The target is Chondramide synthase cmdD, from Syntrophorhabdus.

Target sequence: MSSNLSLSYTPTEEAPEEGARKTQIHILPRRLKGLAASSGAIEGPCTILTGLENLHKIEDGAILVCQAASPKLAVVMHKLKALVTERGGPLAIASRYAREYEIPAVVGVNRIMQTVRDGDFIRVDGSNGTVEVMG

Starting binder sequence: QDEEEEFREHGEIFEELFKSPSPEDLKHIRIFYRVFLEALAEFERRRRRRRRRGKGGKGKKKKKKKKKNN

The predicted pose of the binder on its target:
Amino acid sequence: MSSNLSLSYTPTEEAPEEGARKTQIHILPRRLKGLAASSGAIEGPCTILTGLENLHKIEDGAILVCQAASPKLAVVMHKLKALVTERGGPLAIASRYAREYEIPAVVGVNRIMQTVRDGDFIRVDGSNGTVEVMG
Amino acid sequence: QDEEEEFREHGEIFEELFKSPSPEDLKHIRIFYRVFLEALAEFERRRRRRRRRGKGGKGKKKKKKKKKNN
Repeated sequence: MSSNLSLSYTPTEEAPEEGARKTQIHILPRRLKGLAASSGAIEGPCTILTGLENLHKIEDGAILVCQAASPKLAVVMHKLKALVTERGGPLAIASRYAREYEIPAVVGVNRIMQTVRDGDFIRVDGSNGTVEVMG
Repeated sequence: QDEEEEFREHGEIFEELFKSPSPEDLKHIRIFYRVFLEALAEFERRRRRRRRRGKGGKGKKKKKKKKKNN
């Protein structure tokens, strides 16, 4: 858990307390494009949904990443800070719920399930239809 | 089809929610109704569009699918 985590990226430039960021491998955030489904932007660690039977395990405030915009997501939508799906469009049932609950959502993000892992820090921009993976 | 299955799944969730609703679920039932009706209207619009041009759907519109994952 080590000092490597103290090299975490942050957008705000703080006073450099150490030079650790200069010795790290330069990793550019990956920016993925999808379809804007519900406006707003937020960032944080993501939660990967591996199967719909695991919906009850989603915690309040989750940034959820899943493969399909299943209608079953409706029962947890109120808990989410953001929704990202690999498949589906802005008129999918889950996207309509995201708009009703006013949470940012980007859908149809090709390859997102292969690109992020549980806990990765991502920025979801539901207004522009983009997801940035910070690493 | 995925669209018909999506609608059935949506209805099943609605039935389960109505069977033993928690106080929190009751707060959200109105949203569930509204979204369901909107989705149904859009579903019917898409079916009408497919009937009008579904027979002419030759491949020019297939943007391809693409590659598969590893």

All structures and binding effects described here are inferred by computation, not observed in experiments.

## Step 1: Positions 22 and 24

Problem: In the binder, loop residue Ser22 has no lasting target contact, and Glu24 in helix 2 grazes target His78. What does Ser22Thr + Glu24Ala do?

Solution: The modelled interaction is essentially unchanged, so the starting design remains the current lead. Neither new residue holds a contact, suggesting that these positions contribute little.

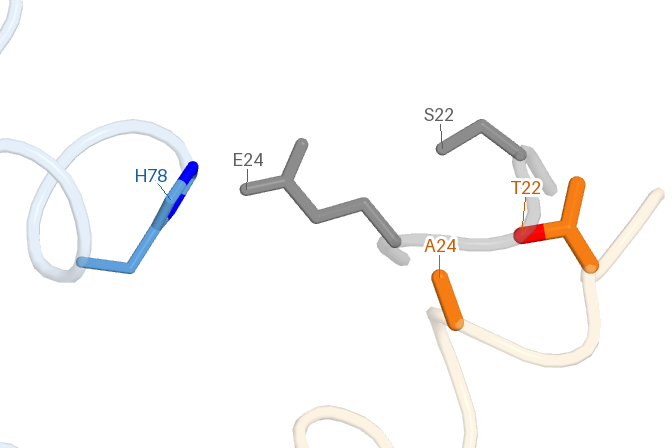
Ser22Thr + Glu24Ala near target His78, with old side chains gray, new ones orange and target residues blue. The close-ups each come from a single predicted structure, whose polar contacts are dashed; some don't hold up in repeat predictions, and the text doesn't count them.

## Step 2: Positions 9 and 38

Problem: Binder Glu9, in helix 1, hydrogen-bonds to target Ser70 and lies against Pro71 and Lys72. Binder Glu38, in helix 2, forms a salt bridge with target Arg96 but sits near negatively charged Glu100. How does Glu9Asp + Glu38Gln fare?

Solution: The pair is predicted to be tolerated but is not adopted. The shorter Asp9 retains only Pro71, while Gln38 trades the salt bridge for a hydrogen bond to target Glu100. Relief of charge repulsion may offset the losses.

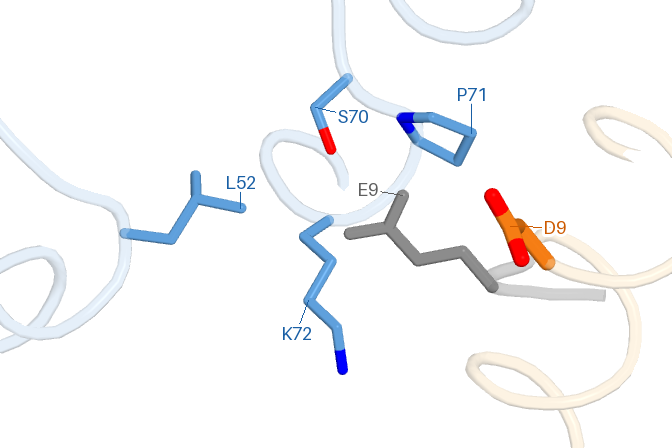
Glu9Asp with target Ser70, Pro71 and Lys72.

## Step 3: Positions 6 and 28

Problem: Binder Glu6, in helix 1, touches target Pro71 and Ile93, hydrogen-bonding to the latter's backbone. Binder His28, in helix 2, meets target His78 and hydrogen-bonds to Tyr101. What follows from Glu6Met + His28Phe?

Solution: The predicted effect is negative, and the pair is dropped. No reliable binding arrangement emerges. Neither new side chain can make the original hydrogen bonds, which may contribute.

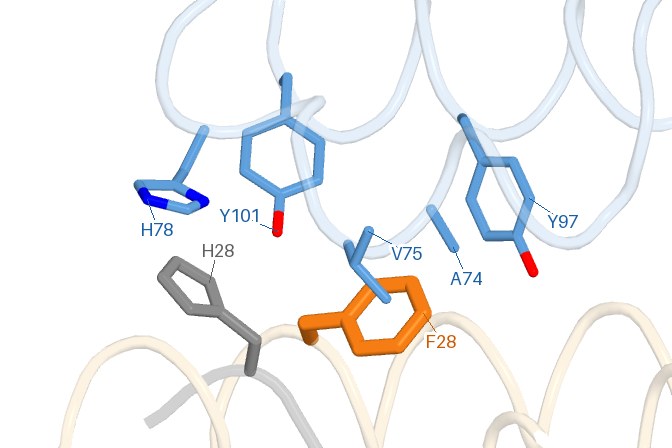
His28Phe with target His78, Tyr97 and Tyr101.

## Step 4: Positions 9, 34 and 35

Problem: Binder Glu9 contacts target Ser70 to Lys72. In helix 2, Arg34 pairs with target Glu100, and Val35 nestles against target Arg96, Tyr97 and Glu100. What about Glu9Phe + Arg34Phe + Val35Ala?

Solution: The modelled interaction gets weaker, so the current lead stays. The binder's placement becomes uncertain, perhaps because a salt bridge, a hydrogen bond and some packing are removed together.

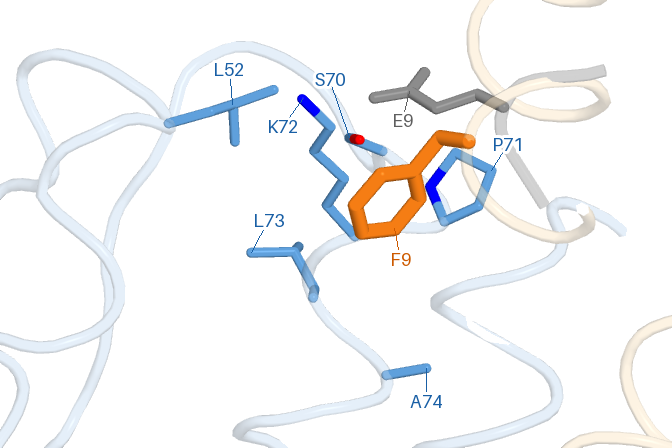
Glu9Phe, overlaid on the earlier design's pose, with target Ser70, Pro71 and Lys72.

## Step 5: Positions 6, 24 and 31

Problem: Binder Glu6 touches target Pro71 and Ile93, and Glu24 skims target His78. Ile31, in helix 2, rests on target Tyr97, Glu100 and Tyr101. How does Glu6Arg + Glu24Arg + Ile31Met perform?

Solution: This set is predicted to weaken binding and is discarded. Without a dependable model of the complex, the effects of the charge reversals and the flexible methionine cannot be separated.

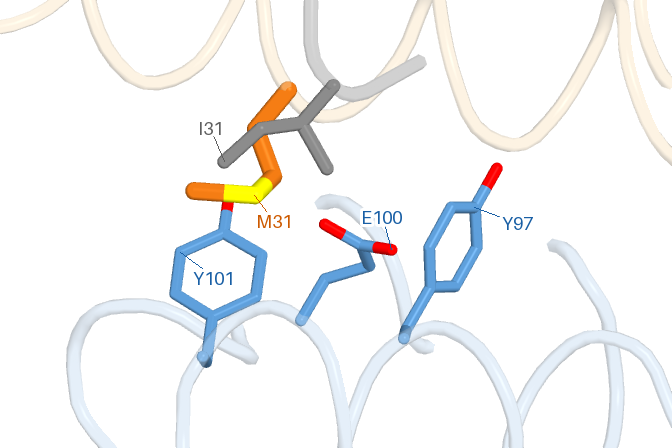
Ile31Met with target Tyr97, Glu100 and Tyr101.

## Step 6: Positions 6, 10 and 42

Problem: Binder Glu6 and His10, in helix 1, both touch target Ile93, and His10 hydrogen-bonds to target Tyr97. Glu42, in helix 2, just reaches target Arg96. What comes of Glu6Gln + His10Phe + Glu42Ile?

Solution: The combination is predicted to be damaging and is not kept. Its docking is unresolved, but phenylalanine's inability to hydrogen-bond to target Tyr97 is one possible cause.

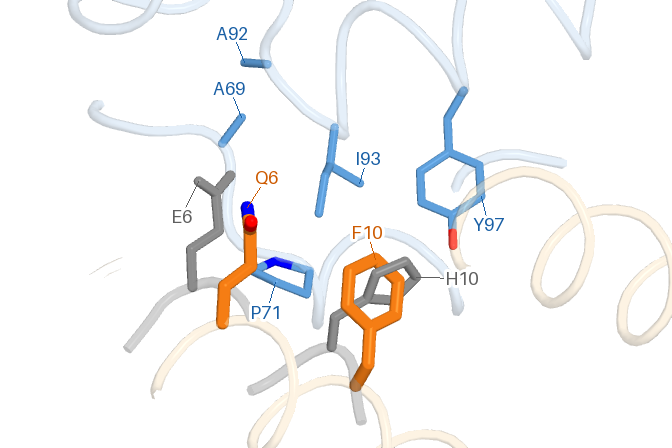
Glu6Gln + His10Phe with target Pro71, Ile93 and Tyr97.

## Step 7: Positions 28 and 31

Problem: Binder His28 and Ile31 flank target Tyr101, which hydrogen-bonds to the histidine. What does His28Asn + Ile31Tyr do?

Solution: The predicted effect is neutral, leaving the current lead in place. Asn28 preserves the hydrogen bond and the contact with target His78. Tyr31 leaves target Tyr97 but still covers Glu100 and Tyr101, which apparently suffices.

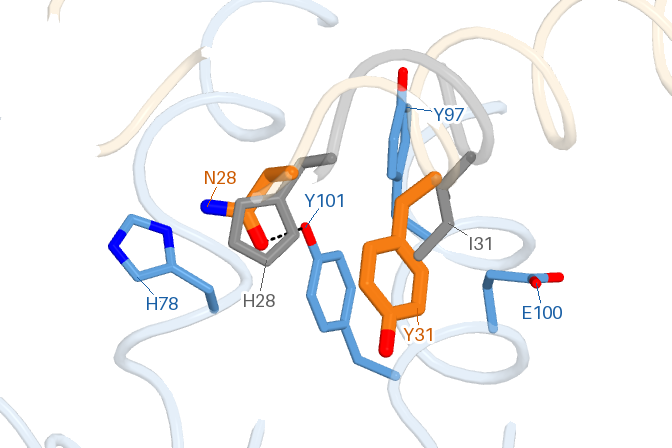
His28Asn + Ile31Tyr with target His78, Tyr97, Glu100 and Tyr101.

## Step 8: Positions 6 and 9

Problem: Binder Glu6 and Glu9 hydrogen-bond to the target's Ile93 backbone and Ser70, respectively. What happens with Glu6Trp + Glu9Val?

Solution: Predicted binding holds about level, and the pair is not retained. Trp6 only brushes target Ile93, and Val9 touches Pro71. Both hydrogen bonds vanish, so neither seems essential, and the one from Glu6 is unlikely to explain the earlier setbacks alone.

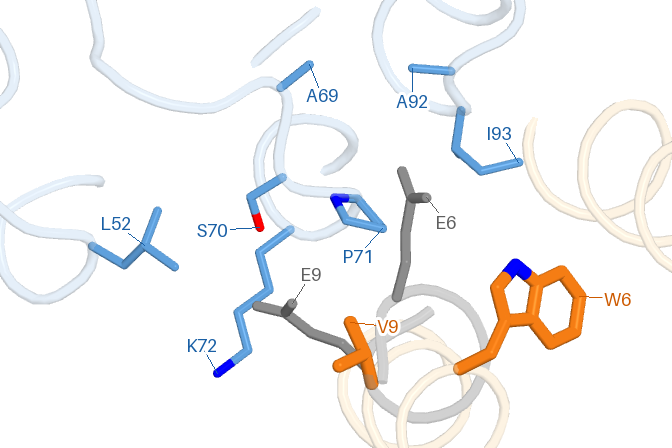
Glu6Trp + Glu9Val with target Ser70, Pro71 and Ile93.

## Step 9: Positions 32 and 39

Problem: In binder helix 2, Phe32 lies against target Ala74 and Tyr97, and Ala39 against target Ile93. How does Phe32Tyr + Ala39Glu fare?

Solution: Both together are predicted to be tolerated, without displacing the current lead. Tyr32 loses target Ala74 but keeps Tyr97, and Glu39 still meets Ile93, so enough packing probably survives.

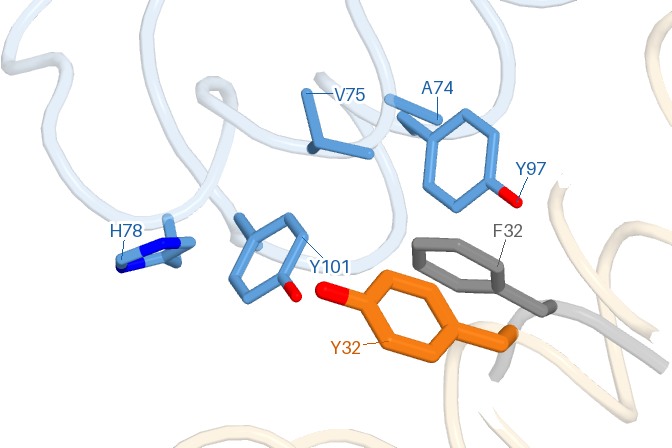
Phe32Tyr with target Ala74 and Tyr97.

## Step 10: Positions 32 and 38

Problem: Binder Phe32 contacts target Ala74 and Tyr97, while Glu38 pairs with target Arg96. What is the effect of Phe32Asn + Glu38Asp?

Solution: The modelled interaction gets weaker, and the pair is set aside. No trustworthy pose results. Small, polar asparagine may suit this hydrophobic patch poorly, though the shortened acid could also matter.

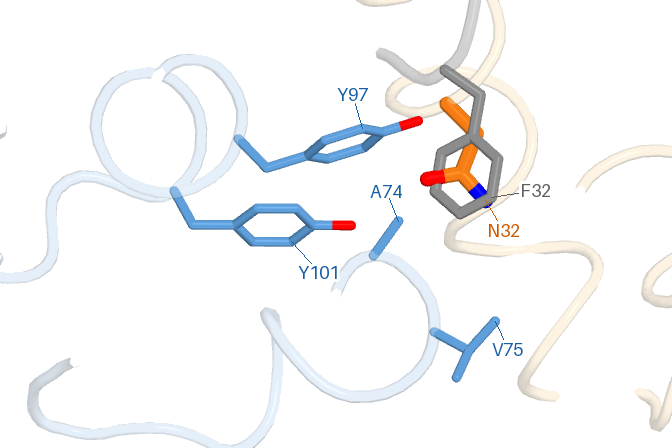
Phe32Asn with target Ala74 and Tyr97.

## Step 11: Positions 39 and 57

Problem: Binder Ala39 touches target Ile93, whereas loop residue Gly57 has no stable target contact. What does Ala39Ser + Gly57Ser bring?

Solution: The predicted effect is positive, and this design becomes the current lead. Ser39 still touches target Ile93 and Ser57 stays off the interface, so the contacts do not explain the gain.

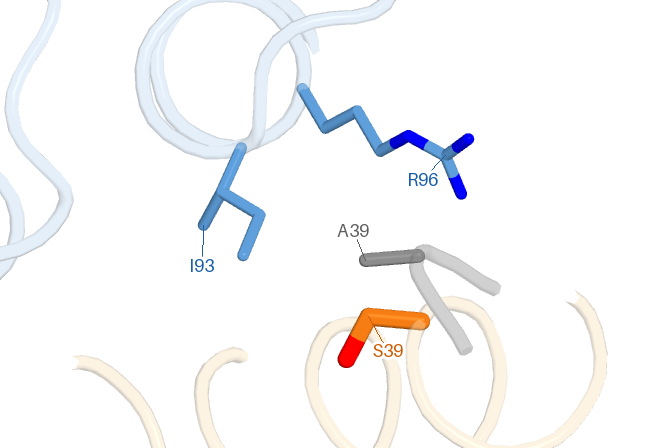
Ala39Ser with target Ile93 and Arg96.

## Step 12: Positions 6, 9 and 42

Problem: Binder Glu6 and Glu9 touch target Pro71 and hydrogen-bond nearby, while Glu42 now lacks a lasting contact. How does Glu6Tyr + Glu9Leu + Glu42Asp perform?

Solution: The set is predicted to weaken binding and is dropped. It yields no convincing complex, and the cause is unclear, since step 8 tolerated similar chemistry at positions 6 and 9.

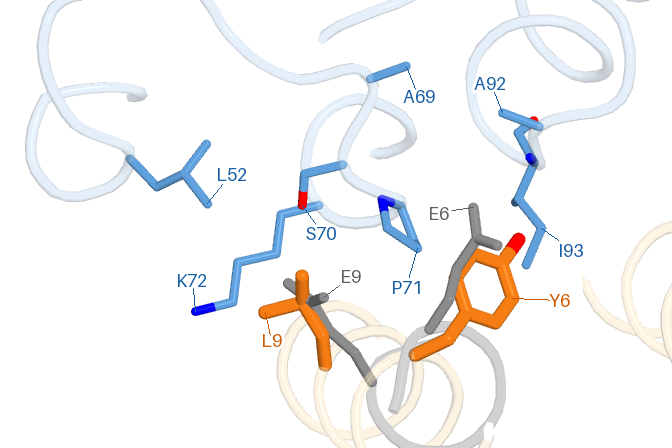
Glu6Tyr + Glu9Leu, overlaid on the earlier design's pose, with target Ser70, Pro71 and Ile93.

## Step 13: Positions 7 and 13

Problem: In binder helix 1, Phe7 makes no consistent target contact, and Ile13 leans on target Pro71 and Lys72. What follows from Phe7Tyr + Ile13Glu?

Solution: The modelled interaction gets much stronger, making this the current lead. Glu13 hydrogen-bonds to target Ser70 and touches Pro71, while Tyr7 grazes target Leu91. The binder shifts: its Glu6 lets go, its His10 bonds to the target's Ala69 backbone, and its Phe14 and Leu17 settle on target Pro71. This reseating probably explains the gain, though neither mutation is tested alone.

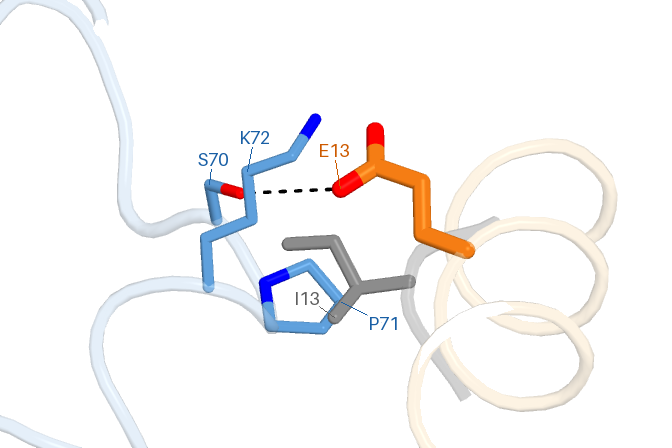
Ile13Glu with target Ser70, Pro71 and Lys72, the old binder overlaid on the new pose.

## Step 14: Positions 14, 39 and 42

Problem: Binder Phe14 rests on target Pro71, Ser39 touches target Ile93, and Glu42 now forms a salt bridge with target Arg96. What about Phe14Met + Ser39Asp + Glu42Met?

Solution: The predicted effect is strongly negative, so the current lead stands. The pose is uncertain. Losing both the ring against the proline and the salt bridge could be responsible, with Asp39's role unknown.

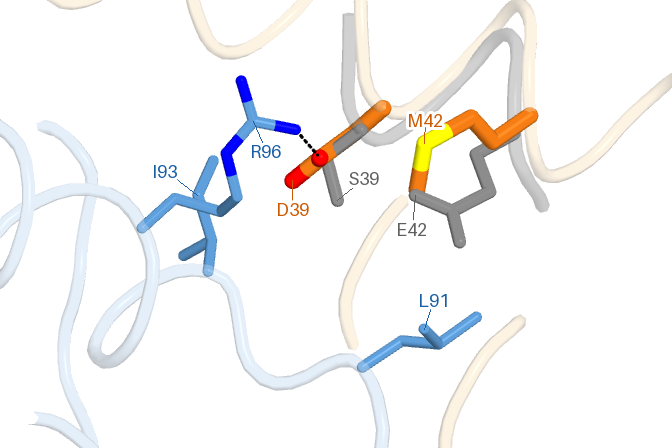
Ser39Asp + Glu42Met with target Leu91, Ile93 and Arg96.

## Step 15: Positions 25, 28 and 34

Problem: Along binder helix 2, Asp25 touches target Val75, His28 meets target His78, and Arg34 pairs with target Glu100. What does Asp25Arg + His28Asn + Arg34Thr do?

Solution: The trio is predicted to be severely damaging and is discarded. No reliable complex emerges. Asn28 was tolerated in the earlier pose, so the lost salt bridge or the charge reversal at position 25 seems the likelier cause.

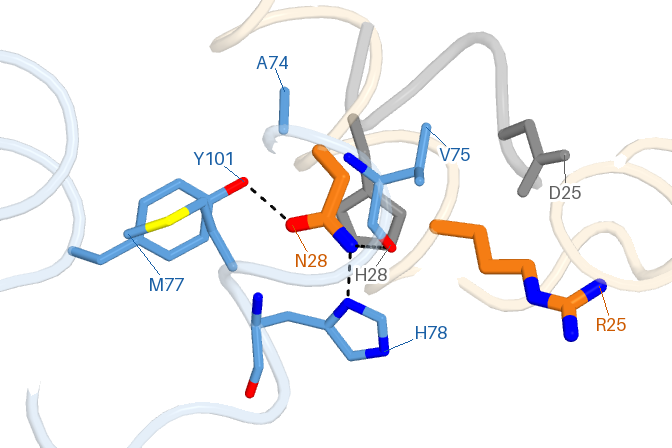
Asp25Arg + His28Asn with target Val75, His78 and Tyr101.

## Step 16: Positions 31, 32 and 42

Problem: Binder Ile31 touches target Glu100 and Tyr101. Phe32 sits among target Pro71, Leu73, Ala74, Met77, Tyr97 and Tyr101, and Glu42 pairs with target Arg96. How does Ile31Arg + Phe32Leu + Glu42Asp fare?

Solution: The set is predicted to strengthen binding and becomes the current lead. Arg31 keeps the old packing and adds a salt bridge and a backbone hydrogen bond to target Glu100. Leu32 retains target Ala74 and Tyr97, Asp42 still pairs with Arg96, and binder Glu6 and Tyr7 reach target Ile93. Arginine's charge match plausibly helps, but its share is not isolated.

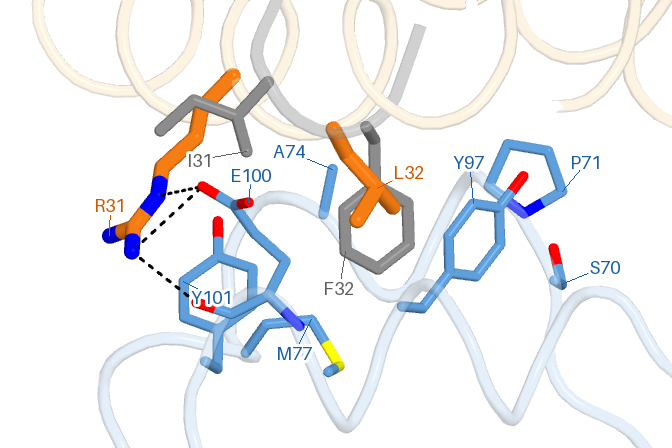
Ile31Arg + Phe32Leu with target Ala74, Tyr97, Glu100 and Tyr101.

## What the target favors

The best design overall comes from step 16 and carries Phe7Tyr + Ile13Glu + Ile31Arg + Phe32Leu + Ala39Ser + Glu42Asp + Gly57Ser. Its interface is confidently modelled, and its predicted binding is far stronger than at the start.

Final binder sequence: QDEEEEYREHGEEFEELFKSPSPEDLKHIRRLYRVFLESLADFERRRRRRRRRGKGSKGKKKKKKKKKNN

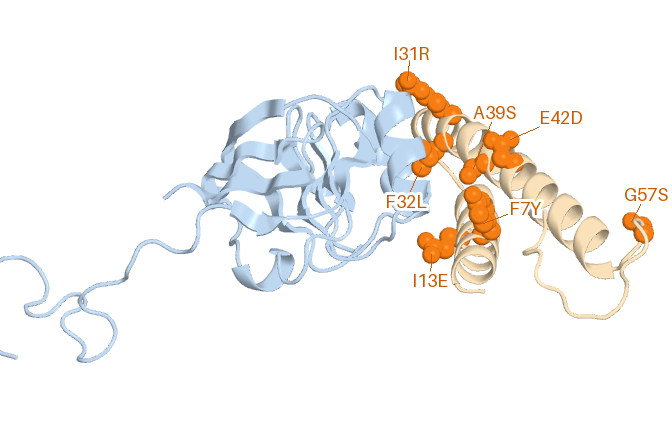
The final complex, with the target pale blue, the binder pale orange and side chains changed from the start as orange spheres.

On binder helix 1, the predictions favor hydrogen-bonding side chains at positions 10 and 13: histidine for target Tyr97 and the Ala69 backbone, and glutamate for target Ser70. Hydrophobic binder residues Phe14 and Leu17 cover target Pro71.

On binder helix 2, they favor arginines at 31 and 34 facing target Glu100, and an acid at 42 facing target Arg96. Hydrophobic side chains at 32, 35 and 36 suit the surface around target Ala74, Tyr97 and Ile93. Binder Asp25 and His28 reach target Val75 and His78.

The predictions discourage a small polar residue at binder position 32, and removing Arg34, His10, Phe14 or the acid at 42. Each warning comes from combined mutations, so individual effects remain inferences.